# Tuning a minibinder against a bacterial FMN-binding regulator

The target is a bacterial FMN-binding negative transcriptional regulator.

Target sequence: MYLPKYYEVTNRLKLFDFMKSNNFGILFSHTGEEPMANHLPFIIDDAGGDNGLILGHMAKANRQWRFADGQQVMVVFHGPHAYVSPTWYQGGEAVPTWNYTAVHANGIFTASDDPVVMREMVERLTVQHEESQPQPWKMDFSTRYAEQMMKRVVAFKIEITSLQGKWKLSQNQSDVRRERVTAKLGSSEHEGDQQVARLMEEDMSE

Starting minibinder: MDEEFLDDLDSDNDFFEYLESLFEEAFEDSGSDVSEEEEEEYRPLIKFLMAHFDPEEAVAIVLEIAEDLR

Here is the predicted structure of the unmutated complex.
């Protein structure tokens, strides 16, 4: 990741909270010949391993796990993004840019078809999505249906080796320019622009 | 897989019912009706597949499971 110091985020809690909130990410790997990518939901286990774990699963027919197993991979988690017009600065020389947030997680990918590992994964995912519901549904792993599903899915874990966080939120600009950008994005009809404005407000109050 | 039929599914509820119908058809073809107990067992599986796989992947997995269990 190209990561100027203005935009770098190194706070572990902030990085893990971001990944949990934006947990539908992109798994990047390499076959030795070409890059591969898949969009997947991930579970973030900040207590697992030495540096945290990223957990997931894919269909056994998805060949990415065959090439990624035992290899270094990268997961990209991305937040909102917005165009920033230099006309909003109301003076001085300026250029157009984009504000955005992202986390890159590098780690070692390990695949498993072990039924115990798969059950743990499905249970974690179900709890994560259903814990807020009045009557949470859950899967009964004693059924023949669950047994057949486990033959067709591969679980994986990614042992995190490094995290890189980028909050590009006009931190290189003056306070007046940052306030003007925040006001323009906050008044936009686009949800993504409003989300970037809220992130800029949070960043300026820290 | 019937691509035209999948194109006619314009809501998640319609797709859920379609996946249920794949199990129902498999049991009907084997001379059985789906019991409430069977529905309680495969409905959570369908929800899991819909939450974590593309529609085409979910259909393929359901068809394979239905074939093996009928």
């Amino acid at each position: 990741m190209y990561l100027p110091k203005y935009y770098e985020v190194t706070n572990r809690l902030k990085l893990f909270d971001f990944m949990k909130s934006n947990n539908f990410g992109i798994l990047f790997s390499h076959t030795g010949e070409e890059p591969m990518a898949n969009h997947l939901p991930f579970i973030i286990d900040d207590a697992g391993g030495d540096n945290g774990l990223i957990l997931g699963h894919m269909a056994k027919a998805n060949r990415q796990w065959r090439f990624a197993d035992g290899q270094q991979v990268m997961v990209v988690f991305h937040g909102p993004h917005a165009y920033v017009s230099p006309t909003w600065y109301q003076g001085g020389e300026a250029v157009p840019t984009w504000n955005y947030t992202a986390v890159h997680a590098n780690g070692i990918f390990t695949a498993s078809d072990d039924p115990v590992v798969m059950r743990e994964m499905v249970e974690r995912l179900t709890v994560q999505h259903e814990e807020s519901q009045p009557q949470p549904w859950k899967m009964d792993f004693s059924t023949r249906y669950a047994e057949q599903m486990m033959k067709r899915v591969v679980a994986f874990k990614i042992e995190i080796t490094s995290l890189q966080g980028k909050w590009k939120l006009s931190q290189n600009q003056s306070d007046v320019r940052r306030e003007r950008v925040t006001a323009k994005l906050g008044s936009s009809e686009h949800e993504g622009d409003q989300q970037v404005a809220r992130l800029m407000e949070e960043d300026m109050s820290e | 897989m019937d691509e035209e039929f999948l194109d006619d599914l314009d809501s998640d509820n319609d797709f859920f019912e379609y996946l249920e119908s794949l199990f129902e058809e498999a049991f009907e073809d084997s001379g059985s009706d789906v019991s409430e107990e069977e529905e309680e067992e495969y409905r959570p599986l369908i929800k899991f597949l819909m939450a974590h796989f593309d529609p085409e992947e979910a259909v393929a997995i359901v068809l394979e499971i239905a074939e093996d269990l009928r």

Every structure described here, and every gain, loss or tie in binding, is a computational estimate rather than a measurement.

## 1. L45K

The L45K form of the binder is predicted to grip the target less tightly. The change puts a positively charged lysine in place of a hydrophobic leucine in binder helix 3. Neither version settles into a reliable position on the target, so contacts cannot explain the loss. The starting design remains the parent, the design on which the next change is made.

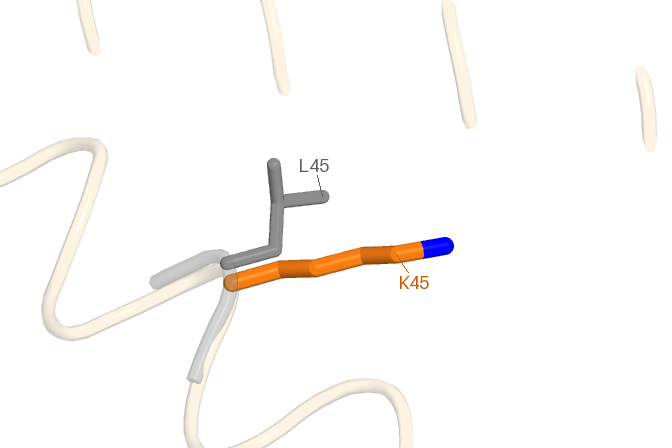
L45K, with the old binder overlaid on the new pose, the old side chain gray and the new one orange; target residues, blue in close-ups, are too distant to appear here. The close-ups each come from a single predicted structure, whose polar contacts are dashed; only those that persist from model to model count as bonds in the text.

## 2. E38D

If the parent is edited by E38D, it is expected to bind the target more strongly. The binder now docks in a defined way, with D38 in helix 3 forming a salt bridge to target R144 and both touching and hydrogen bonding to target Y145. Aspartate keeps glutamate's charge on a shorter side chain, which may hold the carboxylate where both partners can use it. This variant becomes the parent.

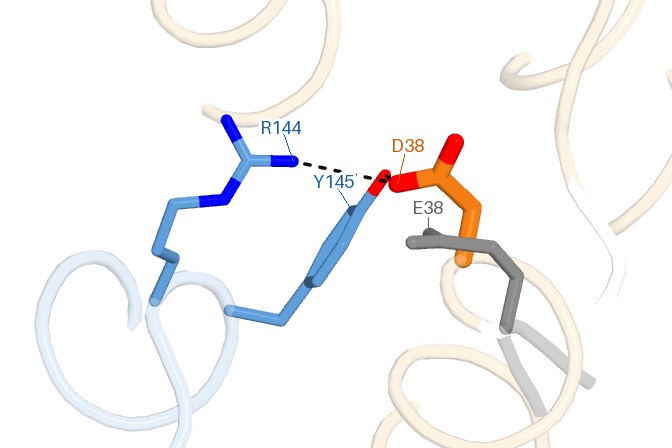
E38D with target residues R144 and Y145.

## 3. F48Y

Engineered into the parent, F48Y tightens predicted binding. The phenylalanine in helix 3 rests among target V122, W137, M139 and M149. Tyrosine keeps those neighbors, adds target F141 and H57, and forms a hydrogen bond to the histidine. A ring with a hydroxyl tip seems to suit this hydrophobic patch with a polar edge. The change is carried forward.

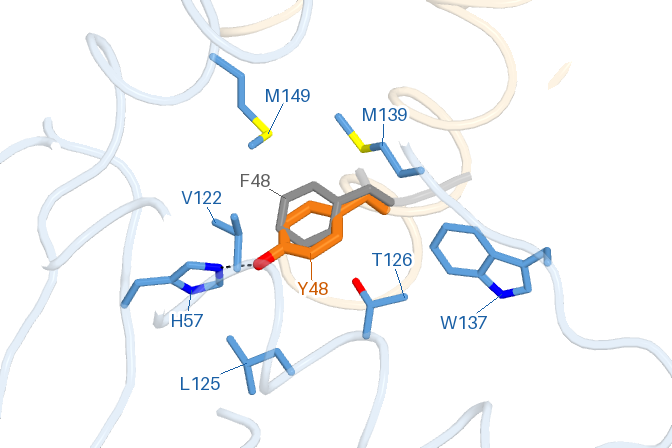
F48Y among target residues including H57, V122, W137, M139 and M149.

## 4. E36D

The E36D variant is computed to hold the target about as tightly as the parent. Neither acid at this helix 3 position makes a lasting contact with the target, which probably explains why shortening the side chain matters so little. The parent keeps E36.

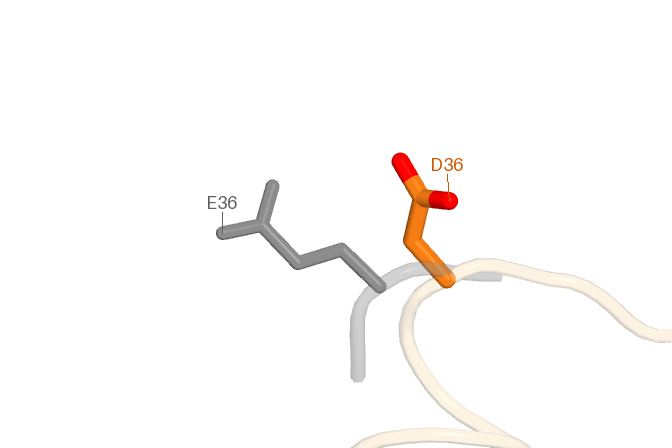
E36D, with no target residue near enough to draw.

## 5. K47R

With K47R, the binder is expected to bind about as strongly as before. Lysine and arginine at this helix 3 position both lie against target W137. Each is long and positively charged, and the tryptophan appears to accept either. The parent keeps K47.

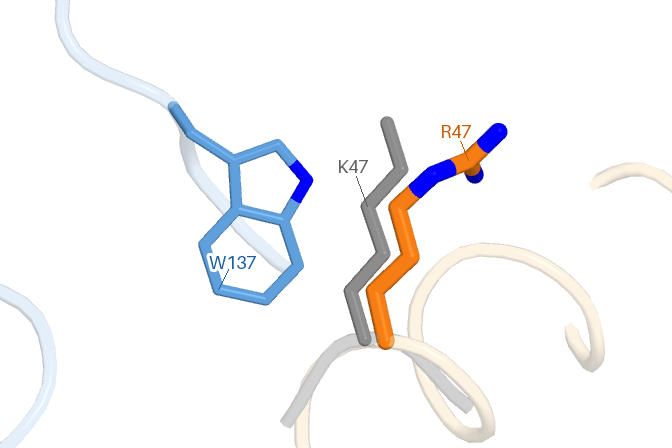
K47R beside target W137.

## 6. D68E

Introducing D68E strengthens modelled binding. In binder helix 4, the aspartate forms a salt bridge with target R152, while the longer glutamate leans against target Q148 instead. Giving up a salt bridge is not an obvious route to improvement, and the contacts alone do not explain the gain. E68 joins the parent.

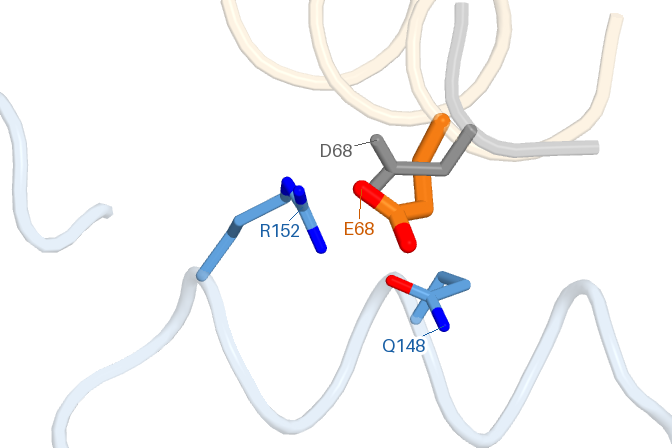
D68E with target residues Q148 and R152.

## 7. D38Q

The D38Q form has a weaker predicted grip on the target. Glutamine only grazes target R144 and Y145, losing the aspartate's salt bridge and hydrogen bond, and binder Y48 slips away from target F141. Since glutamate also does worse here, position 38 appears to need both a negative charge and a short reach. D38 stays.

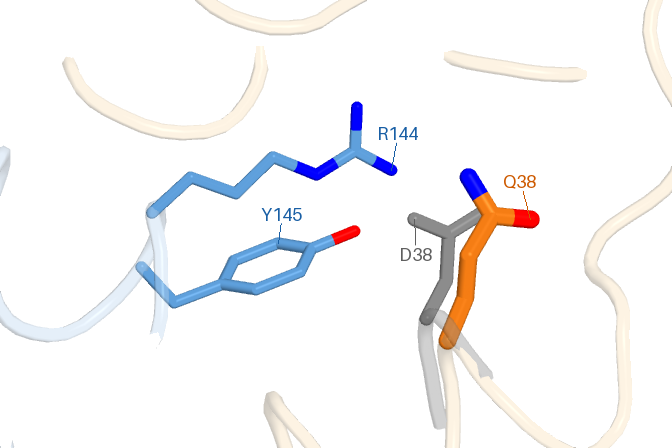
D38Q next to target R144 and Y145.

## 8. E41D/E57H

Edited by E41D/E57H, the binder is predicted to bind with roughly the same strength. In helix 3, D41 touches target T143 and Y145 just as glutamate does. In helix 4, H57 keeps contact with target A59 and N62 and adds A61, but gives up the hydrogen bond to N62. Binder Y48 also loses touch with target F141. These effects may be minor or may cancel, and neither change is kept.

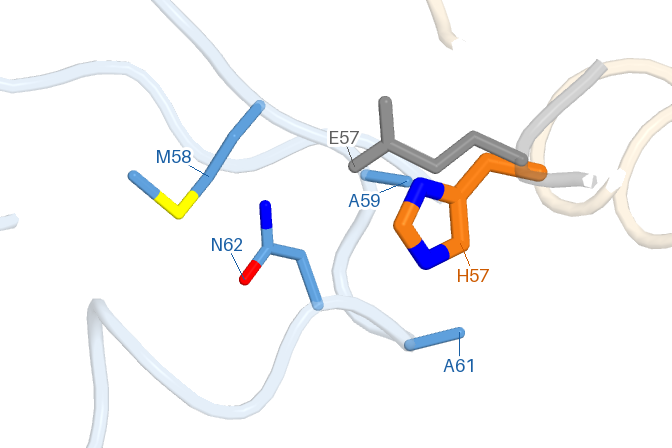
The binder's E57H change with target M58, A59, A61 and N62.

## 9. Y42L/P44K

Built into the parent, Y42L/P44K greatly loosens predicted binding. Both positions lie in helix 3. L42 still meets target Y145, but where proline sits against target M139, K44 only brushes W137, K138 and M139. Elsewhere, binder F23 and I65 lose target Y145 as binder F27 gains it, and binder L69 loses target Q148.

Removing the tyrosine ring may disturb the cluster around target Y145, and lysine may be a poor neighbor for target K138. The pair does not separate these possibilities, and both changes are dropped.

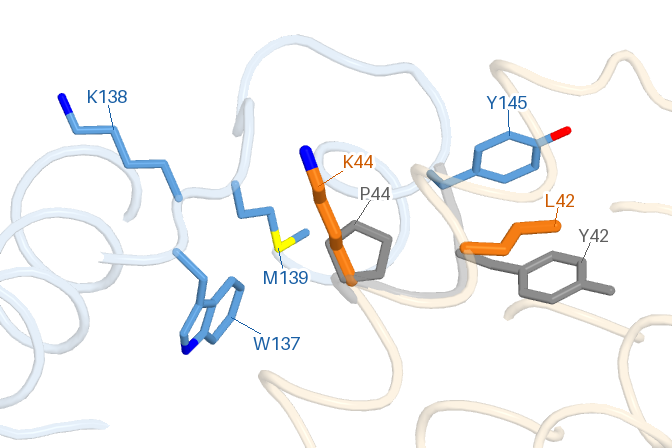
Y42L/P44K with target W137, K138, M139 and Y145.

## 10. L69F

The L69F variant is modelled as gripping less tightly. Near the end of helix 4, leucine fits against target R144, Y145 and Q148. Phenylalanine keeps the first two but misses Q148, and binder I65 loses contact with target Y145. The rigid ring may fit this spot poorly enough to displace its neighbor. The parent is unchanged.

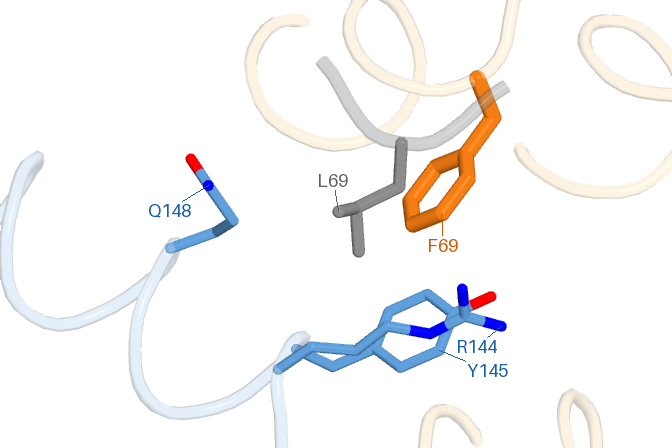
L69F with target R144, Y145 and Q148.

## 11. L45V/A60I

If the parent receives L45V/A60I, it is expected to bind far more strongly. In helix 3, V45 retains leucine's contacts with target M139, Y145 and M149 and adds A146. In helix 4, I60 reaches target A61, where alanine has no lasting contact. Binder H52 also gains a hydrogen bond to target H129, although binder Y48 and I61 lose target W137 and A59, respectively.

The smaller valine may let helix 3 settle closer while isoleucine fills a gap, but neither is tested alone, so the credit belongs to the pair. Both are carried forward.

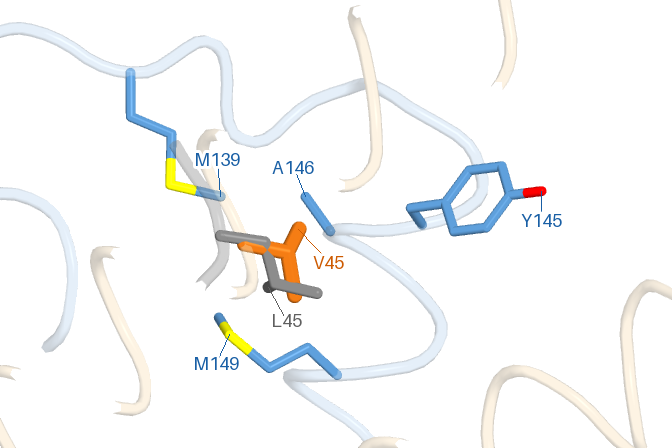
L45V among target M139, Y145, A146 and M149.

## 12. L69Q

Placed in this new parent, L69Q sharply weakens computed binding. Glutamine hydrogen bonds to target R144 but gives up leucine's packing against R144, Y145 and Q148. Binder E68 gains a salt bridge to target R152, while binder H52 loses its hydrogen bond to target H129. The new polar contacts apparently cannot replace a well-fitted hydrophobic side chain. L69 stays.

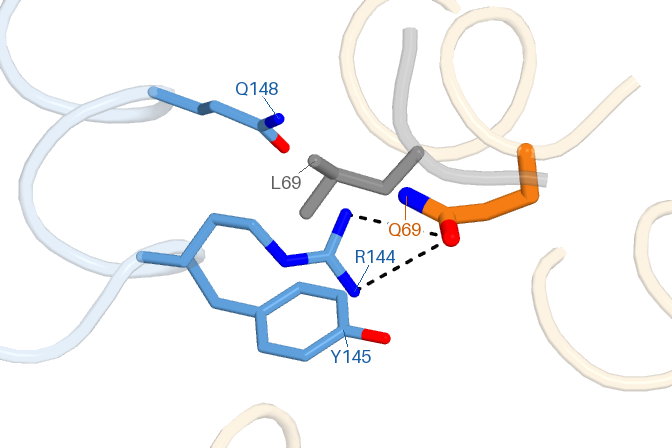
L69Q beside target R144, Y145 and Q148.

## 13. K47F/F53L

The K47F/F53L form is predicted to hold the target far less tightly. F47 touches target W137 as lysine does. In the loop between helices 3 and 4, however, F53 spans target H57, M58, A59 and V153, whereas leucine reaches only M58. Binder H52 also parts from target H129, and binder Y48 from target F141. The missing loop ring looks the likelier cause, though position 47 could contribute. Neither change is kept.

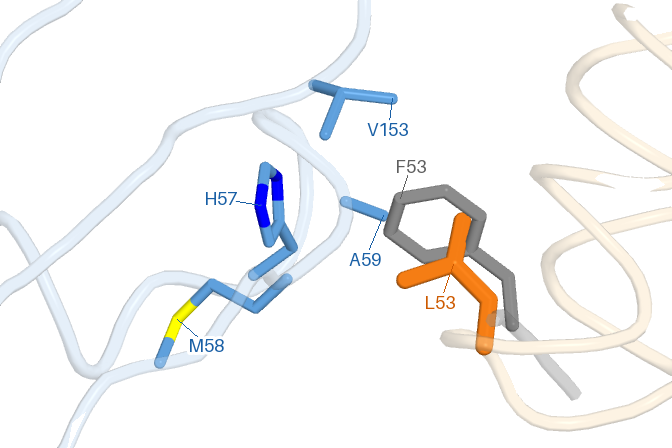
F53L with target H57, M58, A59 and V153.

## 14. P44D/Y48L

With P44D/Y48L, the binder is expected to bind much less strongly. D44 stays against target M139 and adds a hydrogen bond to W137. L48 still occupies the hydrophobic patch but cannot make tyrosine's hydrogen bond to target H57.

The effects spread along helix 3: binder H52 switches its hydrogen bonding from target H129 to H57 and T126, binder D38 loses its hydrogen bond to target Y145, and binder V45 leaves target A146. Losing the tyrosine plausibly matters, given the gain from F48Y, but the aspartate may share the blame. The parent stands.

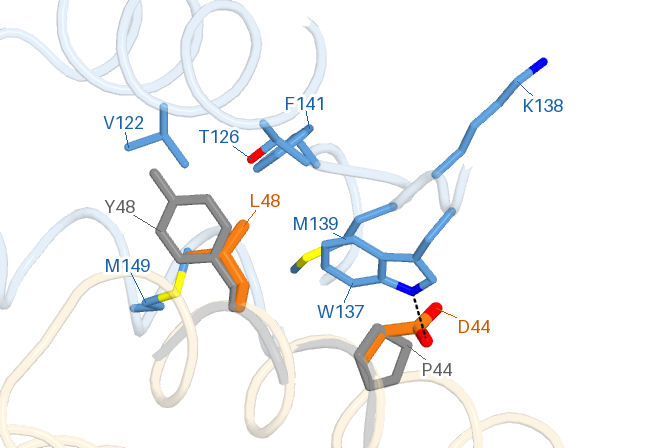
P44D/Y48L with target residues including V122, W137, M139, F141 and M149.

## 15. I61L/L69V

Engineered into the parent, I61L/L69V loosens predicted binding by a wide margin. In helix 4, L61 touches target R152 as isoleucine does. V69 keeps target R144 and Y145 and adds a backbone hydrogen bond to R144, but no longer reaches Q148. Binder Y48 trades target F141 for W137, binder H52 loses its hydrogen bond to target H129, and binder E57 leaves target A59.

Every replacement for L69 loses target Q148, suggesting that leucine's shape matters, although I61L may add to this loss. Both changes are discarded.

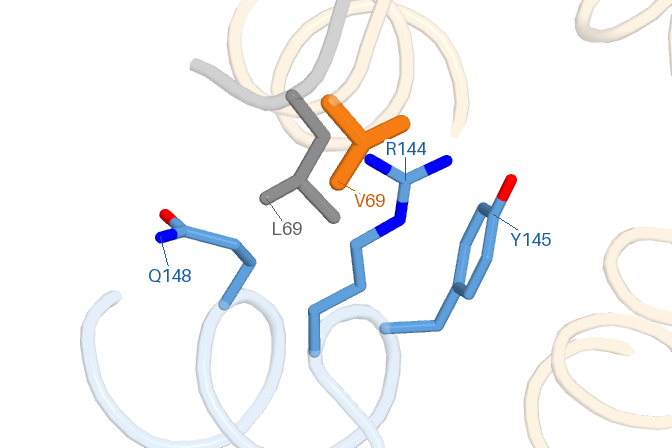
L69V with target R144, Y145 and Q148.

## What this target wants

The best design is variant 11, which carries E38D/L45V/F48Y/A60I/D68E. It has a confidently modelled interface and is predicted to bind far more strongly than the starting design.

Final sequence: MDEEFLDDLDSDNDFFEYLESLFEEAFEDSGSDVSEEDEEEYRPVIKYLMAHFDPEEAVIIVLEIAEELR

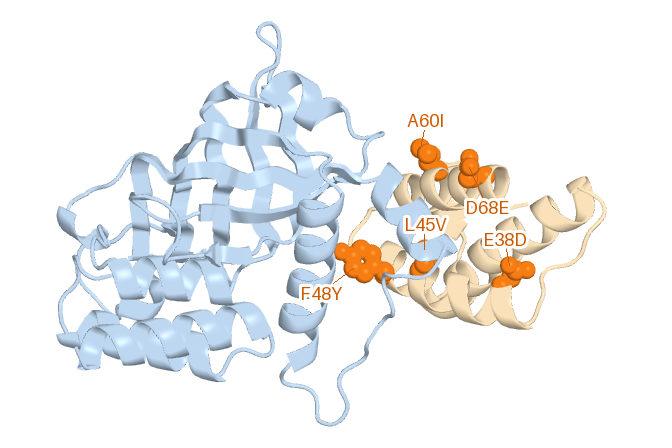
The final complex, with the target pale blue, the binder pale orange and the side chains that differ from the start as orange spheres.

The predictions favor a binder that surrounds target Y145 and M149 with hydrophobic side chains from helices 3 and 4, supported by well-placed polar contacts. Single changes give the clearest guidance: a short acid at binder position 38 for target R144 and Y145, tyrosine at 48 to cover the hydrophobic patch and hydrogen bond to target H57, glutamate over aspartate at 68, and leucine at 69 against target R144, Y145 and Q148.

Paired changes suggest, less directly, a compact valine at binder position 45 together with isoleucine at 60, an aromatic ring at 53, and keeping Y42 and P44. Conservative swaps at 36 and 47 make little difference. The predictions argue against lysine at 45, a longer side chain at 38, and an aromatic or polar residue at 69, where even a new hydrogen bond does not appear to make up for lost packing.